# Mutating a minibinder against a DNA alkylation repair protein

The target is a DNA alkylation repair protein from Pseudomonadota.

Target sequence: MPNKLTQRLDEALAALRAQARPDQLDAMARFGLTGDGRLGLAVPTLRALAKEFKRDHELALALWDTGIPDAQILAGMVAEPARFTAEQMDHWVAGMRAWDVCDQACLNAFVKSPLAWDAIPRWAAREAEFERRAGFSLLAVAAVHQKTRPDSDFLARLPLIEAAADDERNFVKKAVNWALRQIGKRSLLLREHALTVADRMCGRSERSARWIGSDARRELSRSGE

Starting binder: MEEEVERAVRALRAIFREYLGDGADDDDNELILDRLLSDPIDPSDPNVEEDFRFLLRLFFPPR

Structure prediction before any mutation:
């Protein structure tokens, strides 16, 4: 008999394959939802499967290491965020190849870890596209989910946004914009500071910076005034 | 230009509320919706509403 972890992994992979939607893969690819081995499952299907496996951190680590995007999203749903090490979280972001995998891991797992806040600047400093995206996606998610975190913490993260504004890569640029907008929606104080950052970005020479700034200014100006 | 985008986003948010019902006000759902509206959607695409409904099925349960 295989060991208990191997058996649980085989059961999870069989469950994923049983609900595969290869008919959706071409449409998903048009939206950047790519990656070798993708099975085409919707997130609600993955969430229902996650309930059957309960929280199981060792299974989550094994699911992630398959490299299958659907299994990686499921991994974030079954992980035990309090049990993450920094090395495990860094290993996960190094294995990301699609924006849904990145954003779902942040939403379902990383933001709930006590290590999340310190991971943001560490990942934002990375050169690999999806590792850097993960830093800004986690910042955007934290702005919404970490309700008790003081505004001063988010003010201290705005320089990361300005420092990354010159990144022209689509998946980084979009996540930087997302973080700026979500910080700005958090409070009136943060809105004022986010608008000041956006105004500076609109004056920069880089196309990415001007887009990030103009898009954020448009949204944040309308919501407050 | 900005008015066209704003009208398109408003129409897509109406579709989202129709699709999800009461769940449309949940913070997690709004966060993911906001993500979808800012990245893969092209408001000038004549198929934008069908594309958006496809993405809704990928990320959200129906009401």
């Amino acid at each position: 008999m295989p060991n208990k972890l191997t058996q649980r992994l085989d059961e999870a992979l069989a469950a994923l394959r049983a609900q595969a939607r290869p008919d959706q893969l071409d449409a998903m690819a048009r939206f950047g939802l790519t990656g070798d081995g993708r099975l085409g499952l919707a997130v609600p299907t993955l969430r229902a499967l996650a309930k059957e496996f309960k929280r199981d951190h060792e299974l989550a680590l094994a699911l992630w290491d398959t490299g299958i995007p659907d299994a990686q999203i499921l991994a974030g749903m079954v992980a035990e965020p309090a049990r993450f090490t920094a090395e495990q979280m860094d290993h996960w972001v190094a294995g990301m190849r699609a924006w849904d995998v990145c954003d779902q891991a942040c939403l379902n797992a990383f933001v709930k870890s006590p290590l999340a806040w310190d991971a943001i600047p560490r990942w934002a400093a990375r050169e690999a596209e999806f590792e850097r995206r993960a830093g800004f996606s986690l910042l955007a998610v934290a702005a919404v989910h970490q309700k008790t975190r003081p505004d001063s913490d988010f003010l201290a993260r705005l320089p990361l946004i300005e420092a990354a504004a010159d990144d022209e890569r689509n998946f980084v640029k979009k996540a930087v914009n997302w973080a700026l907008r979500q910080i700005g929606k958090r409070s009136l104080l943060l809105r004022e500071h986010a608008l000041t950052v956006a105004d500076r970005m609109c004056g920069r020479s880089e196309r990415s910076a001007r887009w990030i700034g103009s898009d954020a200014r448009r949204e944040l100006s309308r919501s407050g005034e | 230009m900005e008015e066209e985008v704003e009208r398109a986003v408003r129409a897509l948010r109406a579709i989202f509320r129709e699709y999800l019902g009461d769940g449309a006000d949940d913070d997690d759902n709004e966060l993911i919706l906001d993500r979808l509206l800012s990245d893969p959607i092209d408001p000038s695409d004549p198929n934008v509403e069908e594309d958006f409904r496809f993405l809704l099925r990928l990320f959200f349960p129906p009401r």

All structures and binding effects here are computed, not measured.

## Round 1: R to V at position 35, F to R at position 59

Problem: Binder R35 forms a salt bridge with target D103 and touches W99 and W178. Binder F59 nestles among target L33, V43, W99 and D100. How would you characterise these mutations' effect?

Solution: Strongly unfavourable: predicted binding suffers, and no reliable pose emerges. Losing the salt bridge or charging a largely hydrophobic pocket could be responsible.

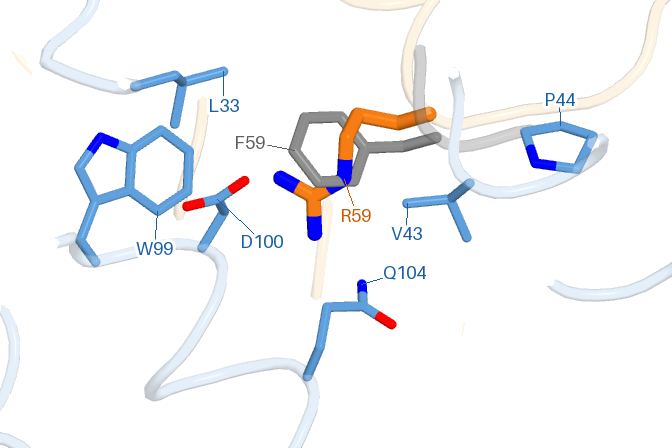
F to R at position 59 near target L33, V43 and W99, with the old side chain gray, the new orange and target residues blue. The close-ups each come from a single predicted structure, whose polar contacts are dashed; the text follows the consensus of the predictions, so the two can differ.

## Round 2: L to Q at position 36, F to I at position 59

Problem: Binder L36, in helix 2, and F59, in helix 3, both touch target W99. What is the binding outcome?

Solution: A large predicted reduction, leaving the binder's placement uncertain. Polar glutamine and smaller isoleucine may each cover W99 poorly.

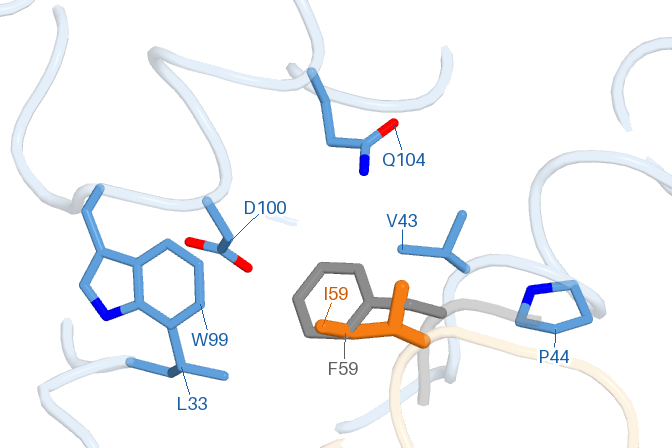
F to I at position 59 near target L33, V43 and W99.

## Round 3: E to D at position 2, L to M at position 36

Problem: Binder E2 grazes target R218, while L36 rests on target W99. Do these mutations improve or worsen binding?

Solution: They are predicted to worsen it. Neither new residue holds a steady target contact, so lost packing against W99 is a plausible cause.

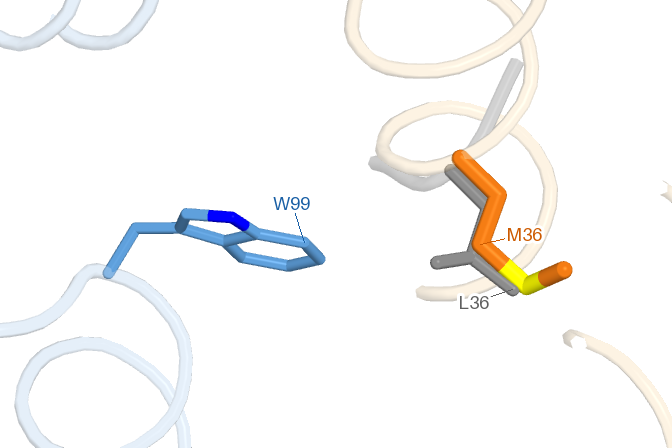
L to M at position 36 beside target W99.

## Round 4: E to D at position 2, V to R at position 5

Problem: Binder E2 brushes target R218; V5, in helix 1, has no lasting target contact. Is this pair tolerated without loss of affinity?

Solution: Yes, and predicted affinity even improves. D2 makes no steady contact and R5 approaches the similarly charged target R218, so contacts do not explain the gain. Both mutations enter the incumbent, the best design so far.

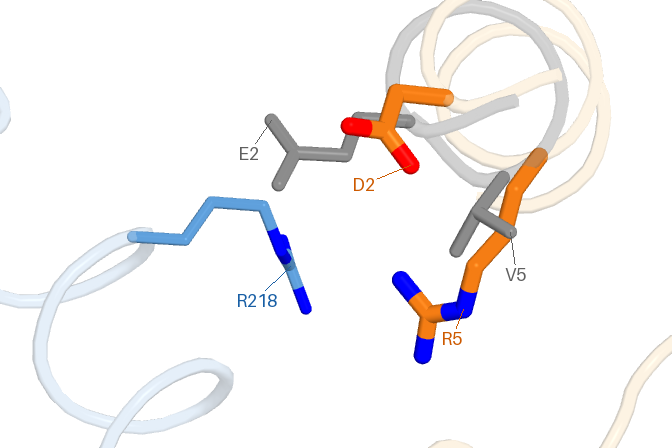
V to R at position 5 and E to D at position 2, with target R218.

## Round 5: D to S at position 28, I to W at position 32, D to Q at position 39

Problem: Binder D28 hydrogen-bonds to target H145, I32 touches target L107, and D39 pairs with target K174. How would you characterise the effect?

Solution: Highly unfavourable in the model, with no dependable pose. Tryptophan may crowd the interface, or the two acids may be missed.

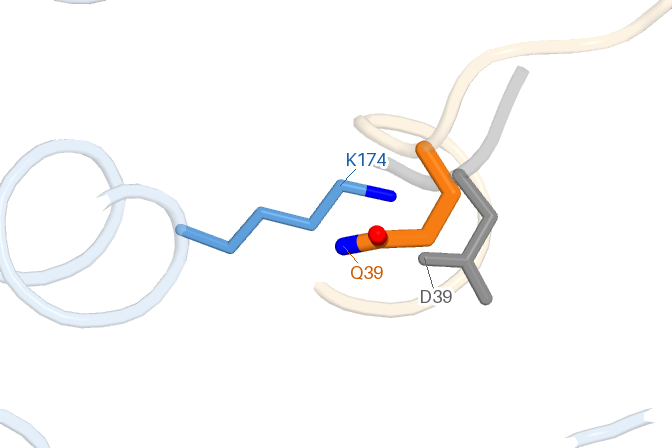
D to Q at position 39 near target K174, with the variant laid onto the earlier pose.

## Round 6: L to F at position 36, L to V at position 55

Problem: In the incumbent, L36 only skims target W99, and L55 leans on target F31. What happens to binding?

Solution: Predicted binding falls sharply. F36 meets W99 and V55 retains F31, but contacts with target V144, W178 and A42 are lost elsewhere. The altered shapes may shift how the binder sits.

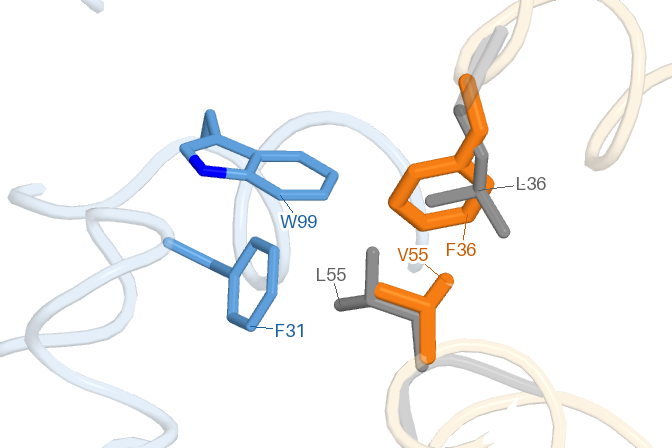
L to V at position 55 and L to F at position 36, with target F31 and W99.

## Round 7: F to S at position 59, F to R at position 60

Problem: Binder F59 occupies the pocket beside target W99, and loop residue F60 grazes target P44. Does binding improve or worsen?

Solution: It worsens greatly in the prediction, which yields no trustworthy pose. Serine probably leaves the pocket underfilled, though R60 may contribute.

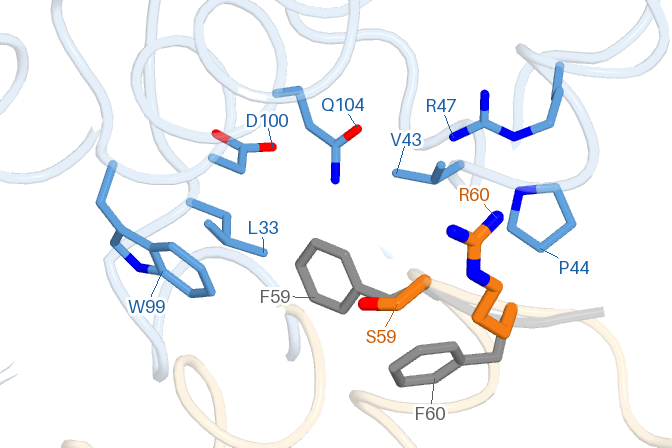
F to S at position 59 and F to R at position 60 near target V43, P44 and W99.

## Round 8: L to Y at position 31, R to Y at position 57, F to Y at position 59

Problem: Binder L31 sits against target V141, V144, W178 and Q182. R57 brushes target A42 and P44, and F59 fills its pocket. Are three tyrosines tolerated?

Solution: No, much predicted affinity is lost, and the pose is unresolved. Added bulk at 31 or a buried hydroxyl at 59 could be at fault.

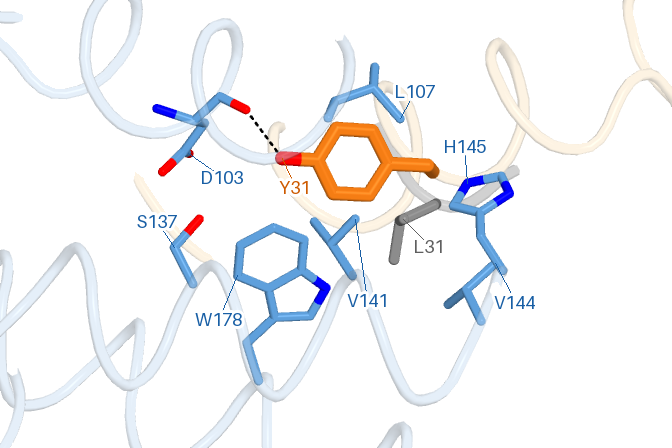
L to Y at position 31 among target V141, V144 and W178.

## Round 9: P to V at position 40, R to E at position 53

Problem: Binder loop residue P40 lightly touches target K174; R53, in helix 3, has no steady target partner. How would you characterise the effect?

Solution: Favourable: predicted binding improves, and the incumbent takes both mutations. V40 lies against target F31 and W99, while binder S38 gains a hydrogen bond to target R181 and D39 packs against target K174. Replacing proline may let the loop settle, although E53 could also help.

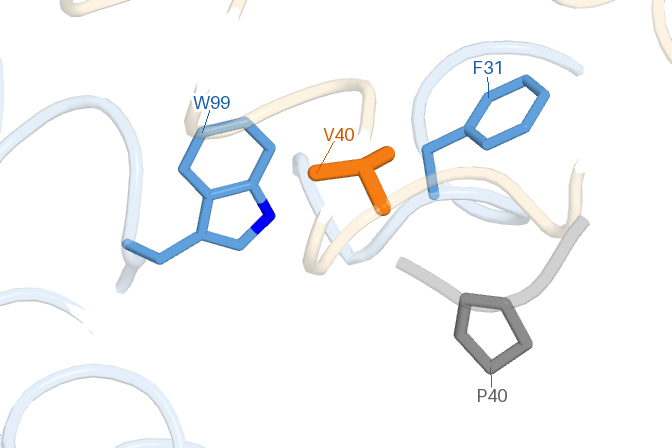
P to V at position 40 near target F31 and W99, with the old binder laid onto the new pose.

## Round 10: F to I at position 54, L to K at position 58, F to I at position 59

Problem: Binder F54 covers target Q24, A27, M28 and F31. L58, beside the pocket-filling F59, touches target M28 and A42 and shares a backbone hydrogen bond with V43. What is the binding outcome?

Solution: A steep predicted reduction, with no clear placement. Removing two rings and adding a charge probably disrupts helix 3's hydrophobic face.

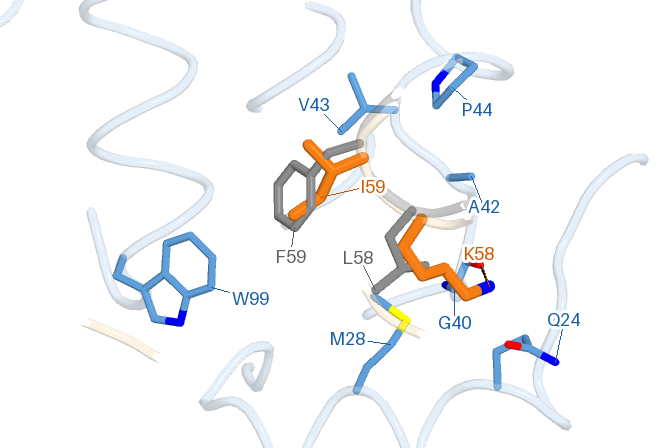
L to K at position 58 and F to I at position 59 near target M28, V43 and W99.

## Round 11: E to Q at position 6, D to N at position 28, L to S at position 55

Problem: Binder E6 forms a salt bridge with target R222, D28 contacts target L107 and H145, and L55 touches target F31. Is binding improved or worsened?

Solution: Much worsened, by prediction. All three keep their partners, but the salt bridge goes and binder F59 loses target D100. Serine may cover F31 too thinly, though the lost charges could also matter.

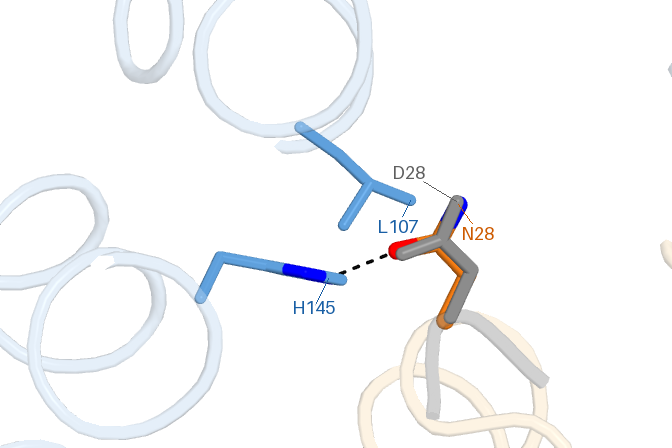
D to N at position 28 beside target L107 and H145.

## Round 12: D to L at position 27, L to I at position 58

Problem: Binder D27 touches target V144 and pairs with K147; L58 contacts target M28, A42 and V43. Are these mutations tolerated?

Solution: Yes, with predicted affinity about unchanged, so the incumbent stays. L27 keeps V144, and I58 keeps M28 and the V43 backbone bond. A new salt bridge from binder D39 to target R133 may offset the lost one.

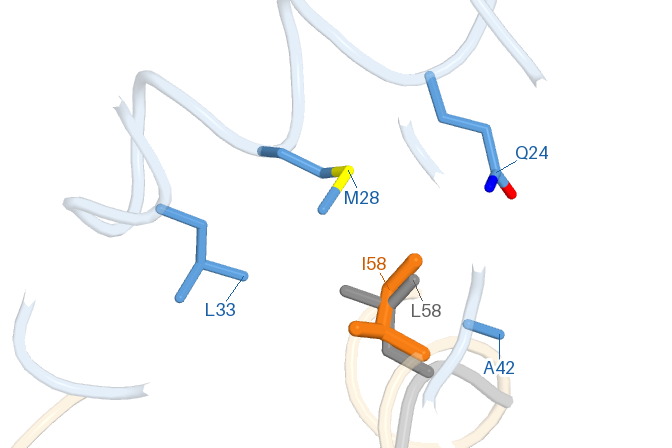
L to I at position 58 near target M28 and A42.

## Round 13: E to Y at position 6, D to Q at position 51

Problem: Binder E6 and D51 form salt bridges with target R222 and R30, respectively; D51 also touches target F31. How would you characterise the effect?

Solution: Neutral: predicted binding barely moves, and the incumbent stands. Y6 rests on R222 and Q51 on F31, suggesting that neither salt bridge is essential.

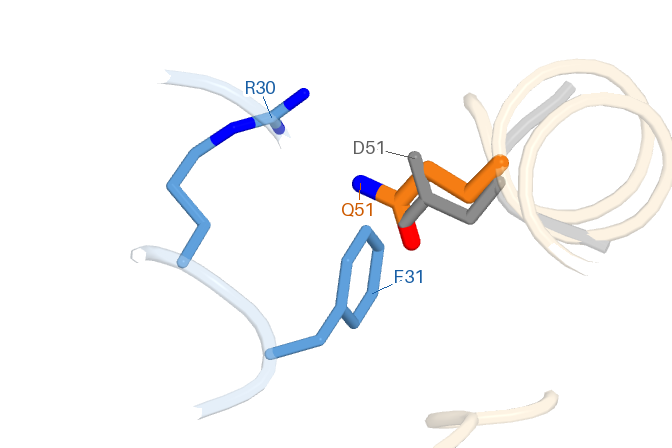
D to Q at position 51 beside target R30 and F31.

## Round 14: D to T at position 51, L to H at position 58

Problem: Binder D51 contacts target R30 and F31, and L58 meets target M28, A42 and V43. What is the binding outcome?

Solution: No meaningful predicted shift, so neither mutation is kept. T51 retains only F31, H58 adds target L33, and binder F54 loses target Q24. Position 58 may be adaptable partly because its hydrogen bond uses the backbone.

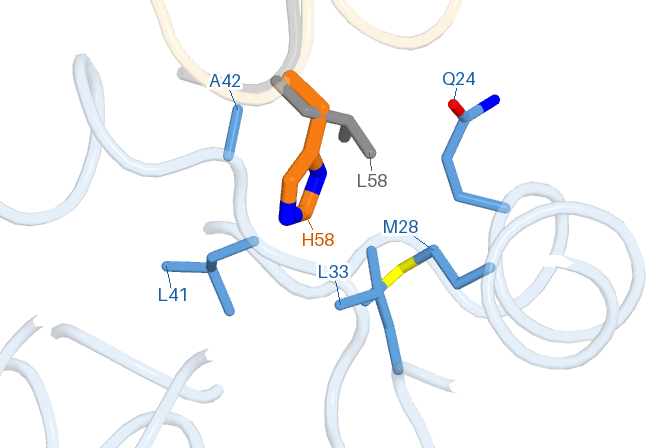
L to H at position 58 near target M28, L33 and A42.

## Round 15: D to G at position 39, L to F at position 55

Problem: Binder D39 forms a salt bridge with target K174, and L55 touches target F31. Do these mutations improve or worsen binding?

Solution: Neither; the prediction looks neutral, and the incumbent remains. F55 adds target W99, perhaps balancing the lost salt bridge and lost packing elsewhere against target F31, L33 and P44.

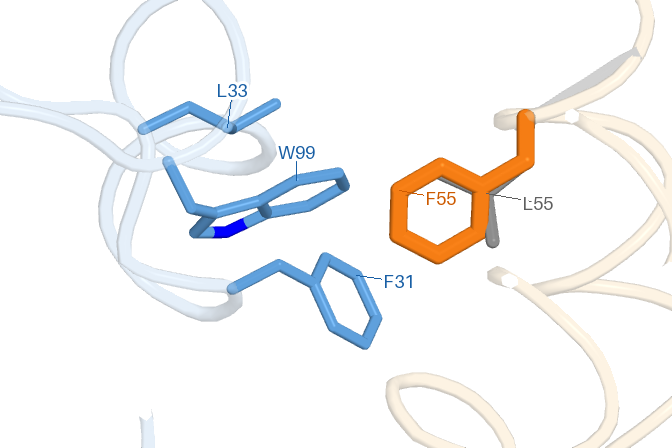
L to F at position 55 near target F31, L33 and W99.

## Round 16: S to H at position 38, D to G at position 39, P to E at position 61

Problem: In the binder's loops, S38 hydrogen-bonds to target R181, D39 pairs with target K174, and P61 touches target P44. Are these mutations tolerated?

Solution: Yes, and predicted affinity rises, so all three join the incumbent. H38 lies against target R181 and D215 and hydrogen-bonds to D215 and E219, while binder R5 gains packing against target R218. G39 and E61 scarcely reach their partners. Histidine's bonds to the acids plausibly drive the gain, but no variant isolates it.

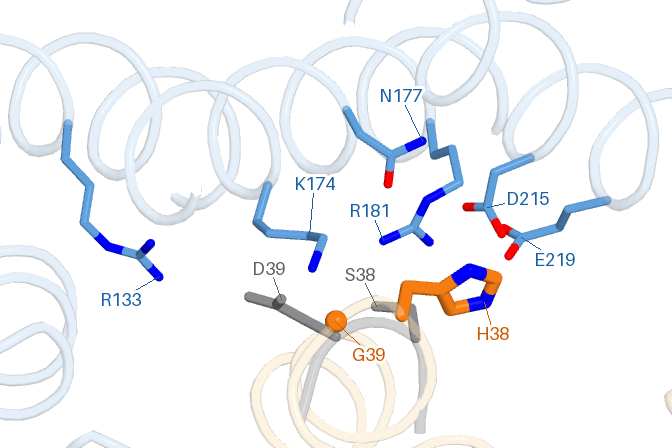
S to H at position 38 and D to G at position 39 near target K174, R181, D215 and E219.

## What the target wants

The best design combines the mutations of rounds 4, 9 and 16 and is predicted to bind far better than the start.

Final binder: MDEERERAVRALRAIFREYLGDGADDDDNELILDRLLHGVIDPSDPNVEEDFEFLLRLFFEPR

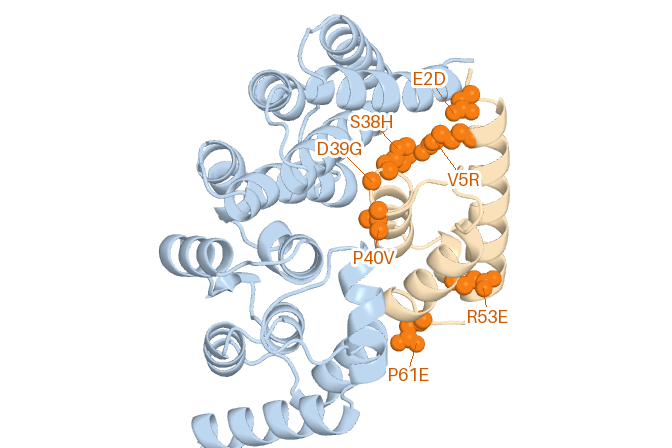
The final complex, with the target pale blue, the binder pale orange and mutated side chains as orange spheres.

The predictions favour a hydrophobic face of binder F54, L55 and F59 against target M28, F31, L33, V43 and W99. On helix 2, they favour keeping aliphatic L31, I32 and L36, alongside R35 facing target D103 and the untested D34 facing target R181 and K185. In the following loop, improved designs carry valine at 40 against target W99 and histidine at 38 near target D215 and E219.

Binder positions 6, 27, 39, 51 and 58 accept some variation, and 55 accepts phenylalanine. The predictions argue against replacing F59 or L36, or shrinking L55: every such variant fares worse, although each also carries other mutations.